Side-chain recognition between a nanobody and MerD

The site on the transcriptional regulator MerD, from a mine drainage metagenome, posed a problem of mixed chemistry. Its helices set leucine and phenylalanine among charged side chains, while an adjoining strand and loops offered small residues flanked by arginines. A binder had to cover the nonpolar surface while accommodating the charges.

Target sequence: MSDPSRYTISQVARTARVISQARAYRVMELVRPCAVTAAGYQFFDDIGVERVCFIAVATRAGLPLVDLAKLLSSLDQGHSEEFQEACLQLHQRLKERRRSLTHFRRLLNRICTNAGMQSGPGITP

Starting nanobody: EVQLVESGGGLVQTGDSLRLSCAASGSISSSYAMAWFRQAPGKQRELVARVSGGGDTYYADFAKVRFTISRDTAKQTVYLQMSSLRPEDTAVYYCAVQGAFQYYWGQGTQVTVSS

The two are predicted to dock like this:
Amino acid sequence: MSDPSRYTISQVARTARVISQARAYRVMELVRPCAVTAAGYQFFDDIGVERVCFIAVATRAGLPLVDLAKLLSSLDQGHSEEFQEACLQLHQRLKERRRSLTHFRRLLNRICTNAGMQSGPGITP
Amino acid sequence: EVQLVESGGGLVQTGDSLRLSCAASGSISSSYAMAWFRQAPGKQRELVARVSGGGDTYYADFAKVRFTISRDTAKQTVYLQMSSLRPEDTAVYYCAVQGAFQYYWGQGTQVTVSS
């Protein structure tokens, strides 16, 4: 029977498709290692991989790492009120980003409509 | 539903040893971590020790020398052996089972260390 999987920071970053090493470092600060060697090397398990994947999705959606850190820290400490506050803050951030995207779509549609492309194929929305 | 039942707390004297145990009722993933936290009066809950599904252990600095965490995966039970107890170890000790986003907490067991 194989042992449960154990991953280095590079392996977790690759699995979660984290784009840059600098971003990976900041992301991995939010994830508790399952082991640390005497030399200070960190290893992670499948729980860590799930966490990094969650963070990667959230950061690709434009959510700040600081807000994700509040969420995960409060969850790990069992601080229910802080966790609820962190959840609400993330939802508010998502609402703000949706409004910003909606606003930009409207501006883009106006630009595309007003650019004089009505007489031929060219730009489509 | 997973329920965690801690046992082994009590009143002891400085220098004594005490063994806490915690059993999970209901099925938990063998990949989940099991942990001990403590909360002293007026303080925030803090990690004492954690053991991963793979058996790797992690200790808070105050616990590294004096405390040992272990688990019996077949029994879904985690233990905390505490030695050389001091009055500052007085707290409610909580058992936890930790997945990525699934967290279960016990009700806590009181440990009191008198001078």
């Amino acid at each position: 029977m194989s042992d449960p999987s154990r991953y280095t920071i590079s392996q977790v970053a690759r699995t979660a498709r984290v784009i840059s090493q600098a971003r990976a470092y900041r992301v991995m600060e939010l994830v508790r290692p399952c082991a640390v060697t005497a030399a200070g090397y960190q290893f992670f398990d499948d729980i860590g991989v799930e966490r990094v994947c969650f963070i990667a999705v959230a950061t690709r959606a434009g959510l700040p790492l600081v807000d994700l850190a509040k969420l995960l820290s409060s969850l790990d400490q069992g601080h229910s009120e802080e966790f609820q506050e962190a959840c609400l803050q993330l939802h508010q951030r998502l609402k703000e980003r949706r409004r910003s995207l909606t606003h930009f779509r409207r501006l883009l549609n106006r630009i595309c409509t007003n650019a004089g492309m009505q007489s031929g194929p060219g730009i489509t929305p | 539903e997973v329920q965690l039942v801690e046992s082994g707390g009590g009143l002891v004297q400085t220098g004594d040893s005490l063994r806490l145990s915690c059993a999970a009722s209901g099925s938990i993933s063998s990949s989940y971590a099991m942990a001990w936290f403590r909360q002293a009066p007026g303080k925030q809950r803090e990690l004492v020790a954690r053991v991963s599904g793979g058996g790797d252990t992690y200790y808070a600095d105050f616990a590294k020398v004096r405390f040992t965490i272990s688990r019996d995966t077949a029994k879904q039970t985690v233990y905390l052996q505490m030695s050389s107890l001091r009055p500052e170890d007085t707290a409610v000790y909580y058992c936890a089972v930790q997945g990525a986003f699934q967290y279960y907490w016990g009700q806590g067991t009181q440990v009191t260390v008198s001078s």

All structures and effects were computed, and none was measured by experiment. Each design was compared with its parent, the best design up to that point. Numbering is sequential along each chain rather than by an antibody convention, and residues belong to the binder unless assigned to the target.

Design 1. Once Y103W was made, the predicted interaction was undermined. In CDR3, Y103 had hydrogen-bonded to target R51 and D76 and rested against L75 and D76. Tryptophan kept the D76 packing but traded those bonds for one to the L75 backbone. The binder shifted and D56 lost its salt bridge to target R6, suggesting that the larger ring fitted poorly.

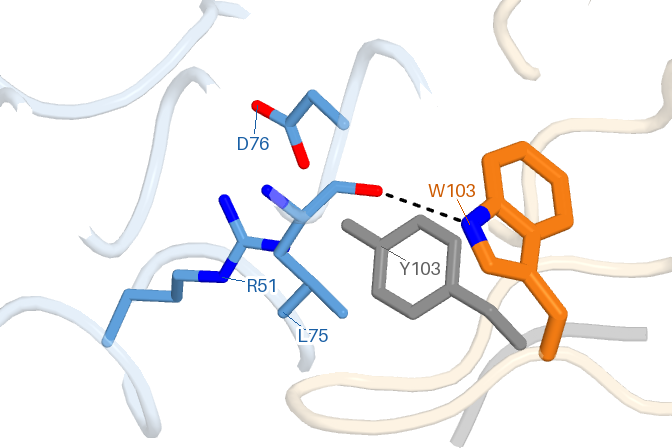
Y103W beside target R51, L75 and D76, with the old side chain gray, the new one orange and the target blue. Here and below, any dashes link polar atoms that lie close in one sampled model; some don't hold up in repeat predictions, and the text doesn't count them.

Design 2. The S52E variant showed unchanged predicted binding. S52 in CDR2 had grazed target C34 and D45, whereas glutamate packed on C34 and formed a salt bridge with target R32. The cost of stripping water from the charges may have offset their attraction.

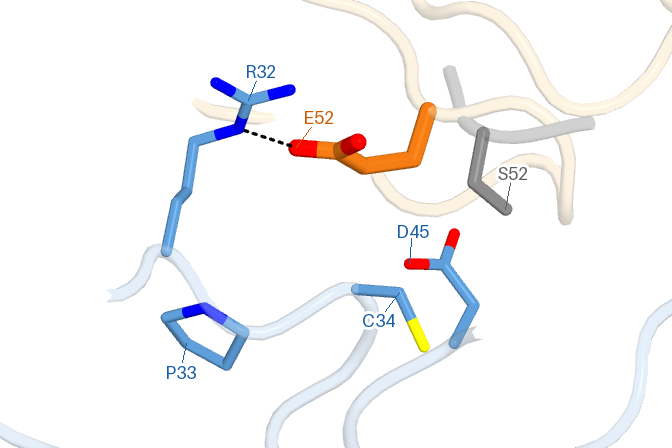
S52E with target R32, P33, C34 and D45.

Design 3. In the calculations, D56Q appeared to be neutral. D56 in CDR2 had paired with target R6 and packed on A35. Glutamine gave up the salt bridge but lay along target P33, C34 and A35, while S52 gained a hydrogen bond to the C34 backbone. These contacts plausibly compensated.

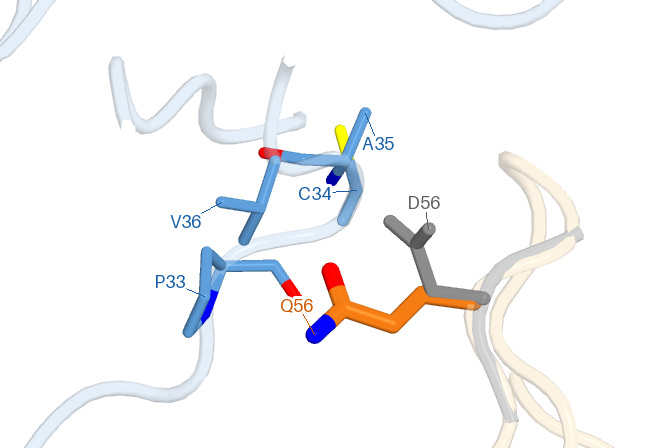
D56Q with target P33, C34, A35 and V36, the old binder superimposed on the new pose.

Design 4. The predicted effect of T57Q on binding was neutral. Both side chains only brushed target C34, so the longer amide found no new partner at this edge of CDR2.

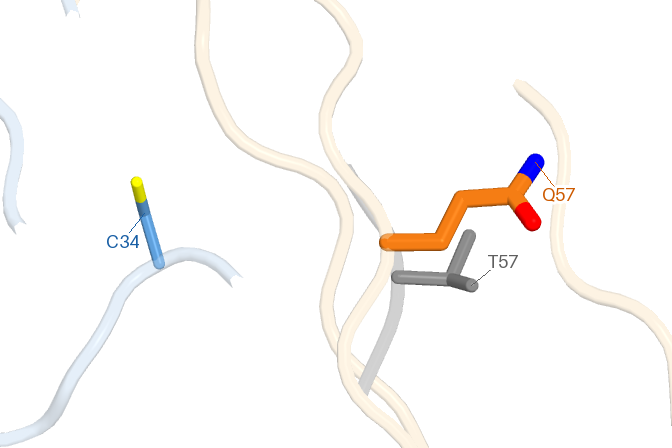
T57Q near target C34.

Design 5. Once A33V+F101E was introduced, the predicted interaction was severely undermined, and no reliable pose emerged. A33 in CDR1 had lightly touched target I47, and F101 in CDR3 had packed on target R51 and F54. Replacing that ring with a carboxylate near target E50 could have been costly, but the valine may also have contributed.

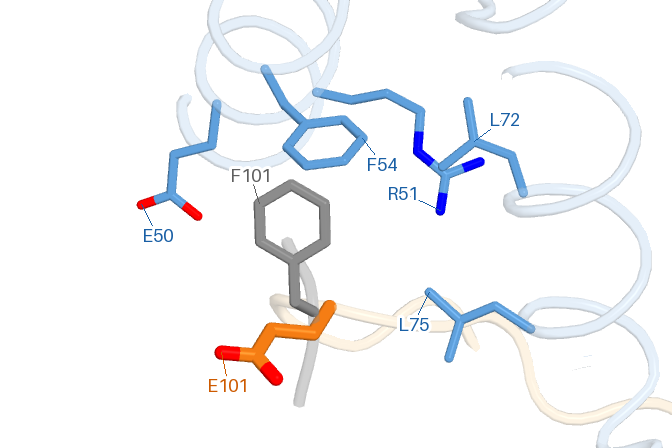
F101E with target E50, R51, F54, L72 and L75.

Design 6. The G53L variant showed essentially the same predicted binding as its parent. G53 in CDR2 had no stable contact, and leucine only just reached target P4, probably burying too little surface to matter.

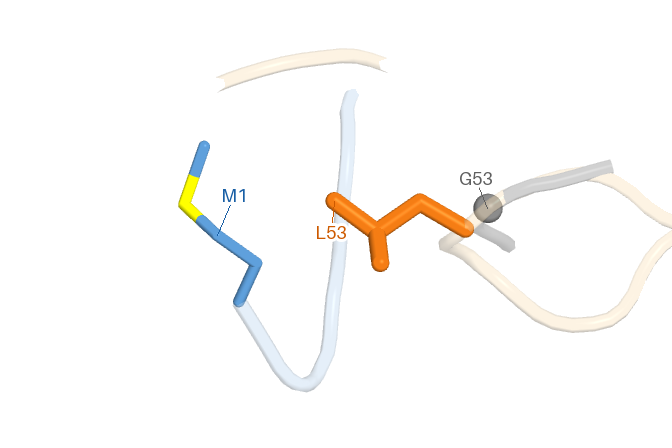
G53L with target M1.

Design 7. In the model, R50G+G99F appeared to compromise binding greatly, leaving the placement of the binder uncertain. R50 in CDR2 had stood near the like charge of target R32, and G99 in CDR3 had skimmed target I47. Any relief of repulsion may have been outweighed by a cavity at 50 or crowding at 99.

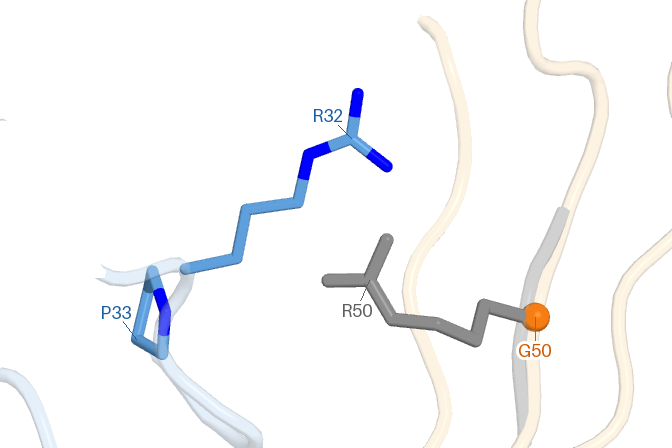
R50G with target R32 and P33, the variant superimposed on the parent's pose.

Design 8. The predicted effect of T57I+F101W was an improvement, and this design became the parent. Tryptophan retained the packing of F101 on target R51 and F54, extended it to L72 and L75, and hydrogen-bonded to E50. An indole suits such a patch, offering a broad nonpolar face and an NH donor. Isoleucine added only a faint touch on target A35 to that on C34. Elsewhere, the R45 backbone bonded to target Q77, L47 packed on target R32, and R50 paired with target D45. The contacts pointed toward tryptophan, although neither edit was tested alone.

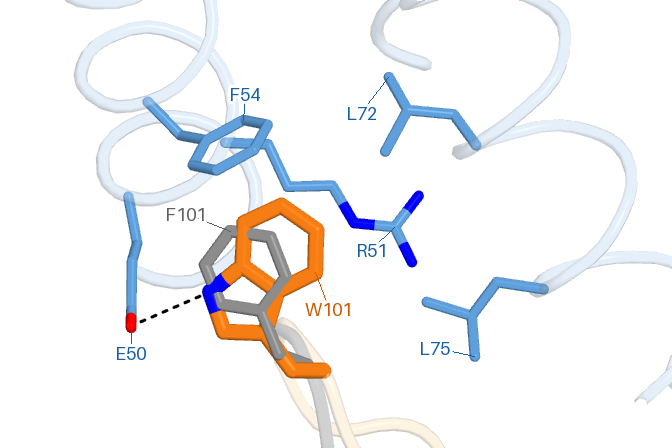
F101W with target E50, R51, F54, L72 and L75.

Design 9. Once A100H was made, the predicted interaction remained about as in the parent. A100 in CDR3 had packed on target E50 and bonded through its backbone to target R51. Histidine kept both, added a hydrogen bond to E50 and reached target D46 and I47. The contacts did not explain why this brought no gain.

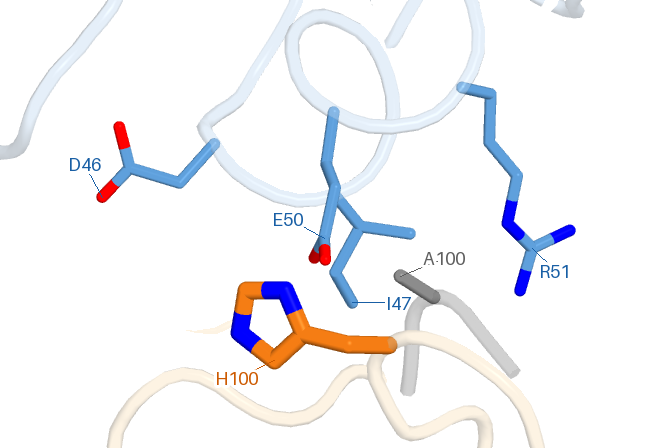
A100H with target D46, I47, E50 and R51.

Design 10. The Y32I+I57F variant showed far poorer predicted binding and could not be placed reliably. Y32 in CDR1 had only grazed target I47, as I57 had target C34 and A35. Such slight contacts did not account for the loss, and neither edit could be singled out.

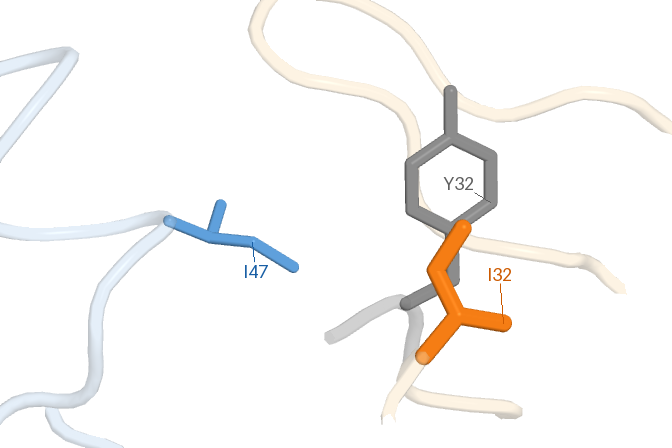
Y32I with target I47, the variant superimposed on the parent's pose.

Design 11. In the calculations, G53F+G54P appeared to compromise binding severely, with no dependable pose. Both CDR2 glycines had lain at the fringe of target P4. Position 53 had tolerated leucine earlier, so proline may have distorted the loop, though a clash from phenylalanine remained possible.

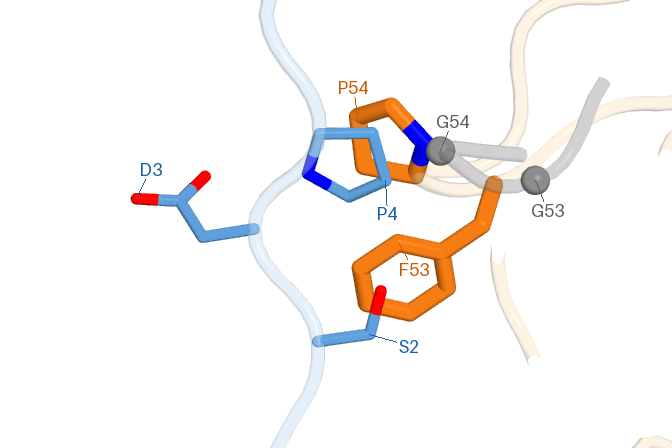
G53F+G54P with target S2, D3 and P4, the variant superimposed on the parent's pose.

Design 12. The predicted effect of S52A was neutral. Alanine packed on target D45, which serine had merely brushed along with C34. As with glutamate in design 2, the serine hydroxyl seemed dispensable.

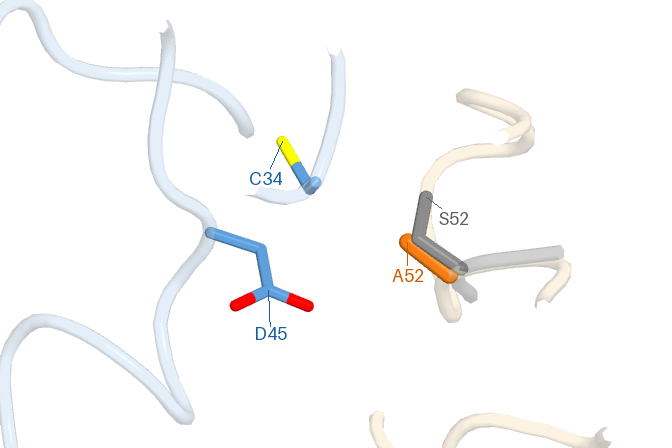
S52A with target C34 and D45.

Design 13. Once D56E was made, the predicted interaction was weakened. Glutamate kept the packing on target C34 but lost that on A35 and the salt bridge to R6. The pose shifted, and the contacts that R45, L47 and R50 had gained in design 8 disappeared. Glutamine, of similar length, had lost the same salt bridge harmlessly in an earlier parent, so the fault may have lain in an unpaired charge or the wider displacement.

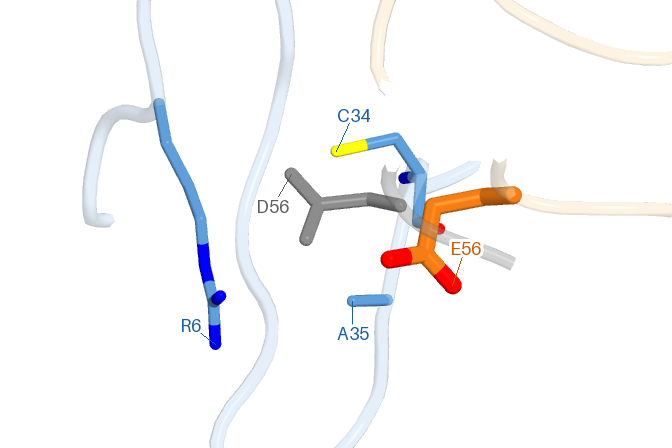
D56E with target R6, C34 and A35.

Design 14. The Y103Q variant showed better predicted binding and became the parent. Glutamine still packed on target L75 but gave up tyrosine's packing and hydrogen bond with D76. Q98 now bonded to the backbone of target D76, R45 bonded to that of target Q77, and W105 packed on Q77, although R50 lost its salt bridge to target D45. Taken with design 1, this suggested that a slimmer side chain let its neighbors settle against the helix end.

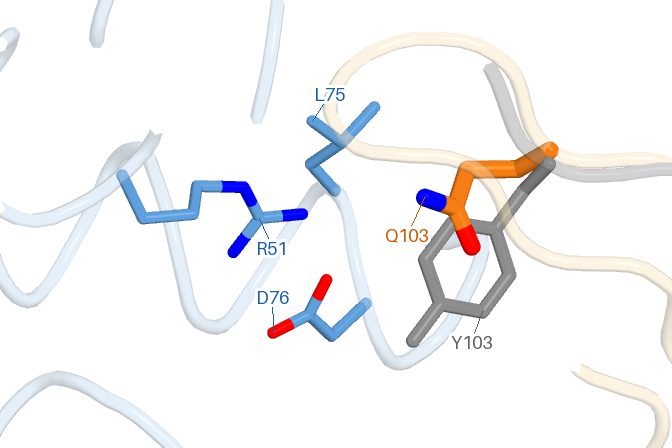
Y103Q with target R51, L75 and D76.

Design 15. In the model, R50Q appeared to be neutral. Arginine had made only glancing contact with target R32, P33 and I47. Glutamine hydrogen-bonded to target R32, as did Q98. A neutral amide suits an arginine neighbor, but these bonds perhaps only replaced bonds to water.

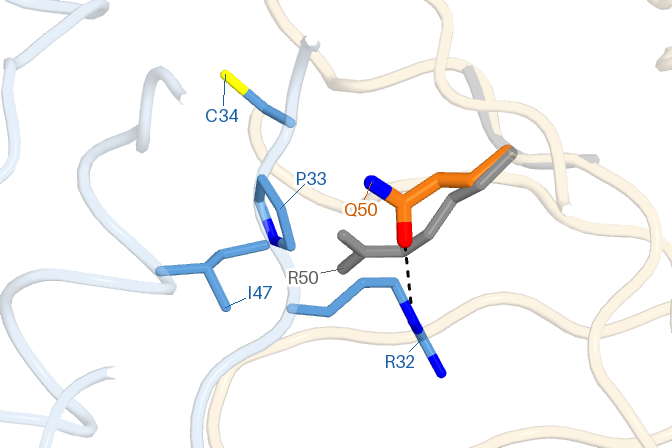
R50Q with target R32, P33, C34 and I47.

Design 16. The predicted effect of I57T+Y58M was neutral. Y58 in CDR2 had covered target R32, P33 and V36, whereas methionine covered P33 and C34. The restored threonine only skimmed target C34. New packing by Q44 on target H79 and R50 on target R32 may have balanced contacts lost by R45, L47 and D56.

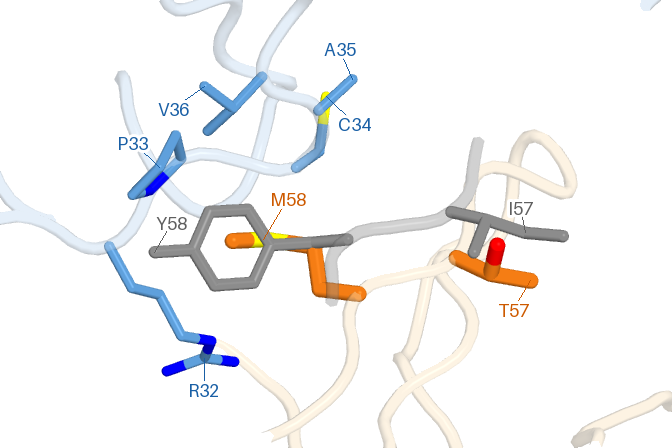
I57T+Y58M with target R32, P33, C34, A35 and V36.

Design 14 was the best overall, carrying T57I+F101W+Y103Q. It was predicted to bind far better than the starting nanobody, with moderate confidence in the modelled interface.

Final nanobody: EVQLVESGGGLVQTGDSLRLSCAASGSISSSYAMAWFRQAPGKQRELVARVSGGGDIYYADFAKVRFTISRDTAKQTVYLQMSSLRPEDTAVYYCAVQGAWQQYWGQGTQVTVSS

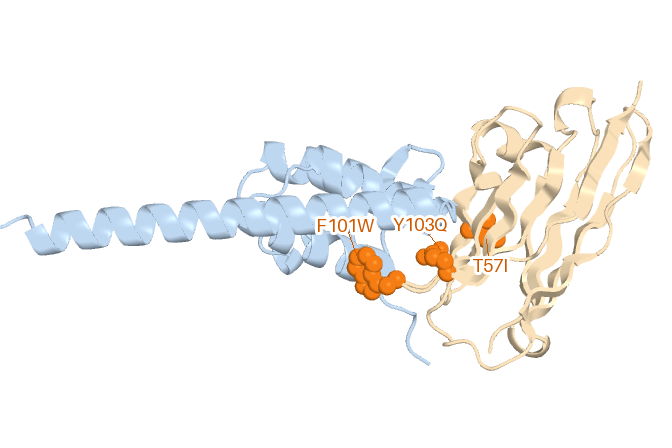
The final complex, with the target pale blue, the binder pale orange and the side chains that differ from the start as orange spheres.

The predictions favored a large aromatic residue at 101, with tryptophan spanning target R51, F54, L72 and L75 and bonding to E50. Beside it, position 100 bound target R51 through its backbone and accepted alanine or histidine. At 103 they favored glutamine over either ring tried, with Q98, R45 and W105 engaging target D76 to G78. Across the site, D56 paired with target R6, while Y58 and L47 covered target R32. Positions 50, 52, 53 and 57 tolerated some substitutions, but extra polar contacts at 50, 52 and 100 brought no predicted gain. The predictions disfavored tryptophan at 103, glutamate at 56, and the pairs A33V+F101E, R50G+G99F, Y32I+I57F and G53F+G54P, within which individual effects remained unresolved.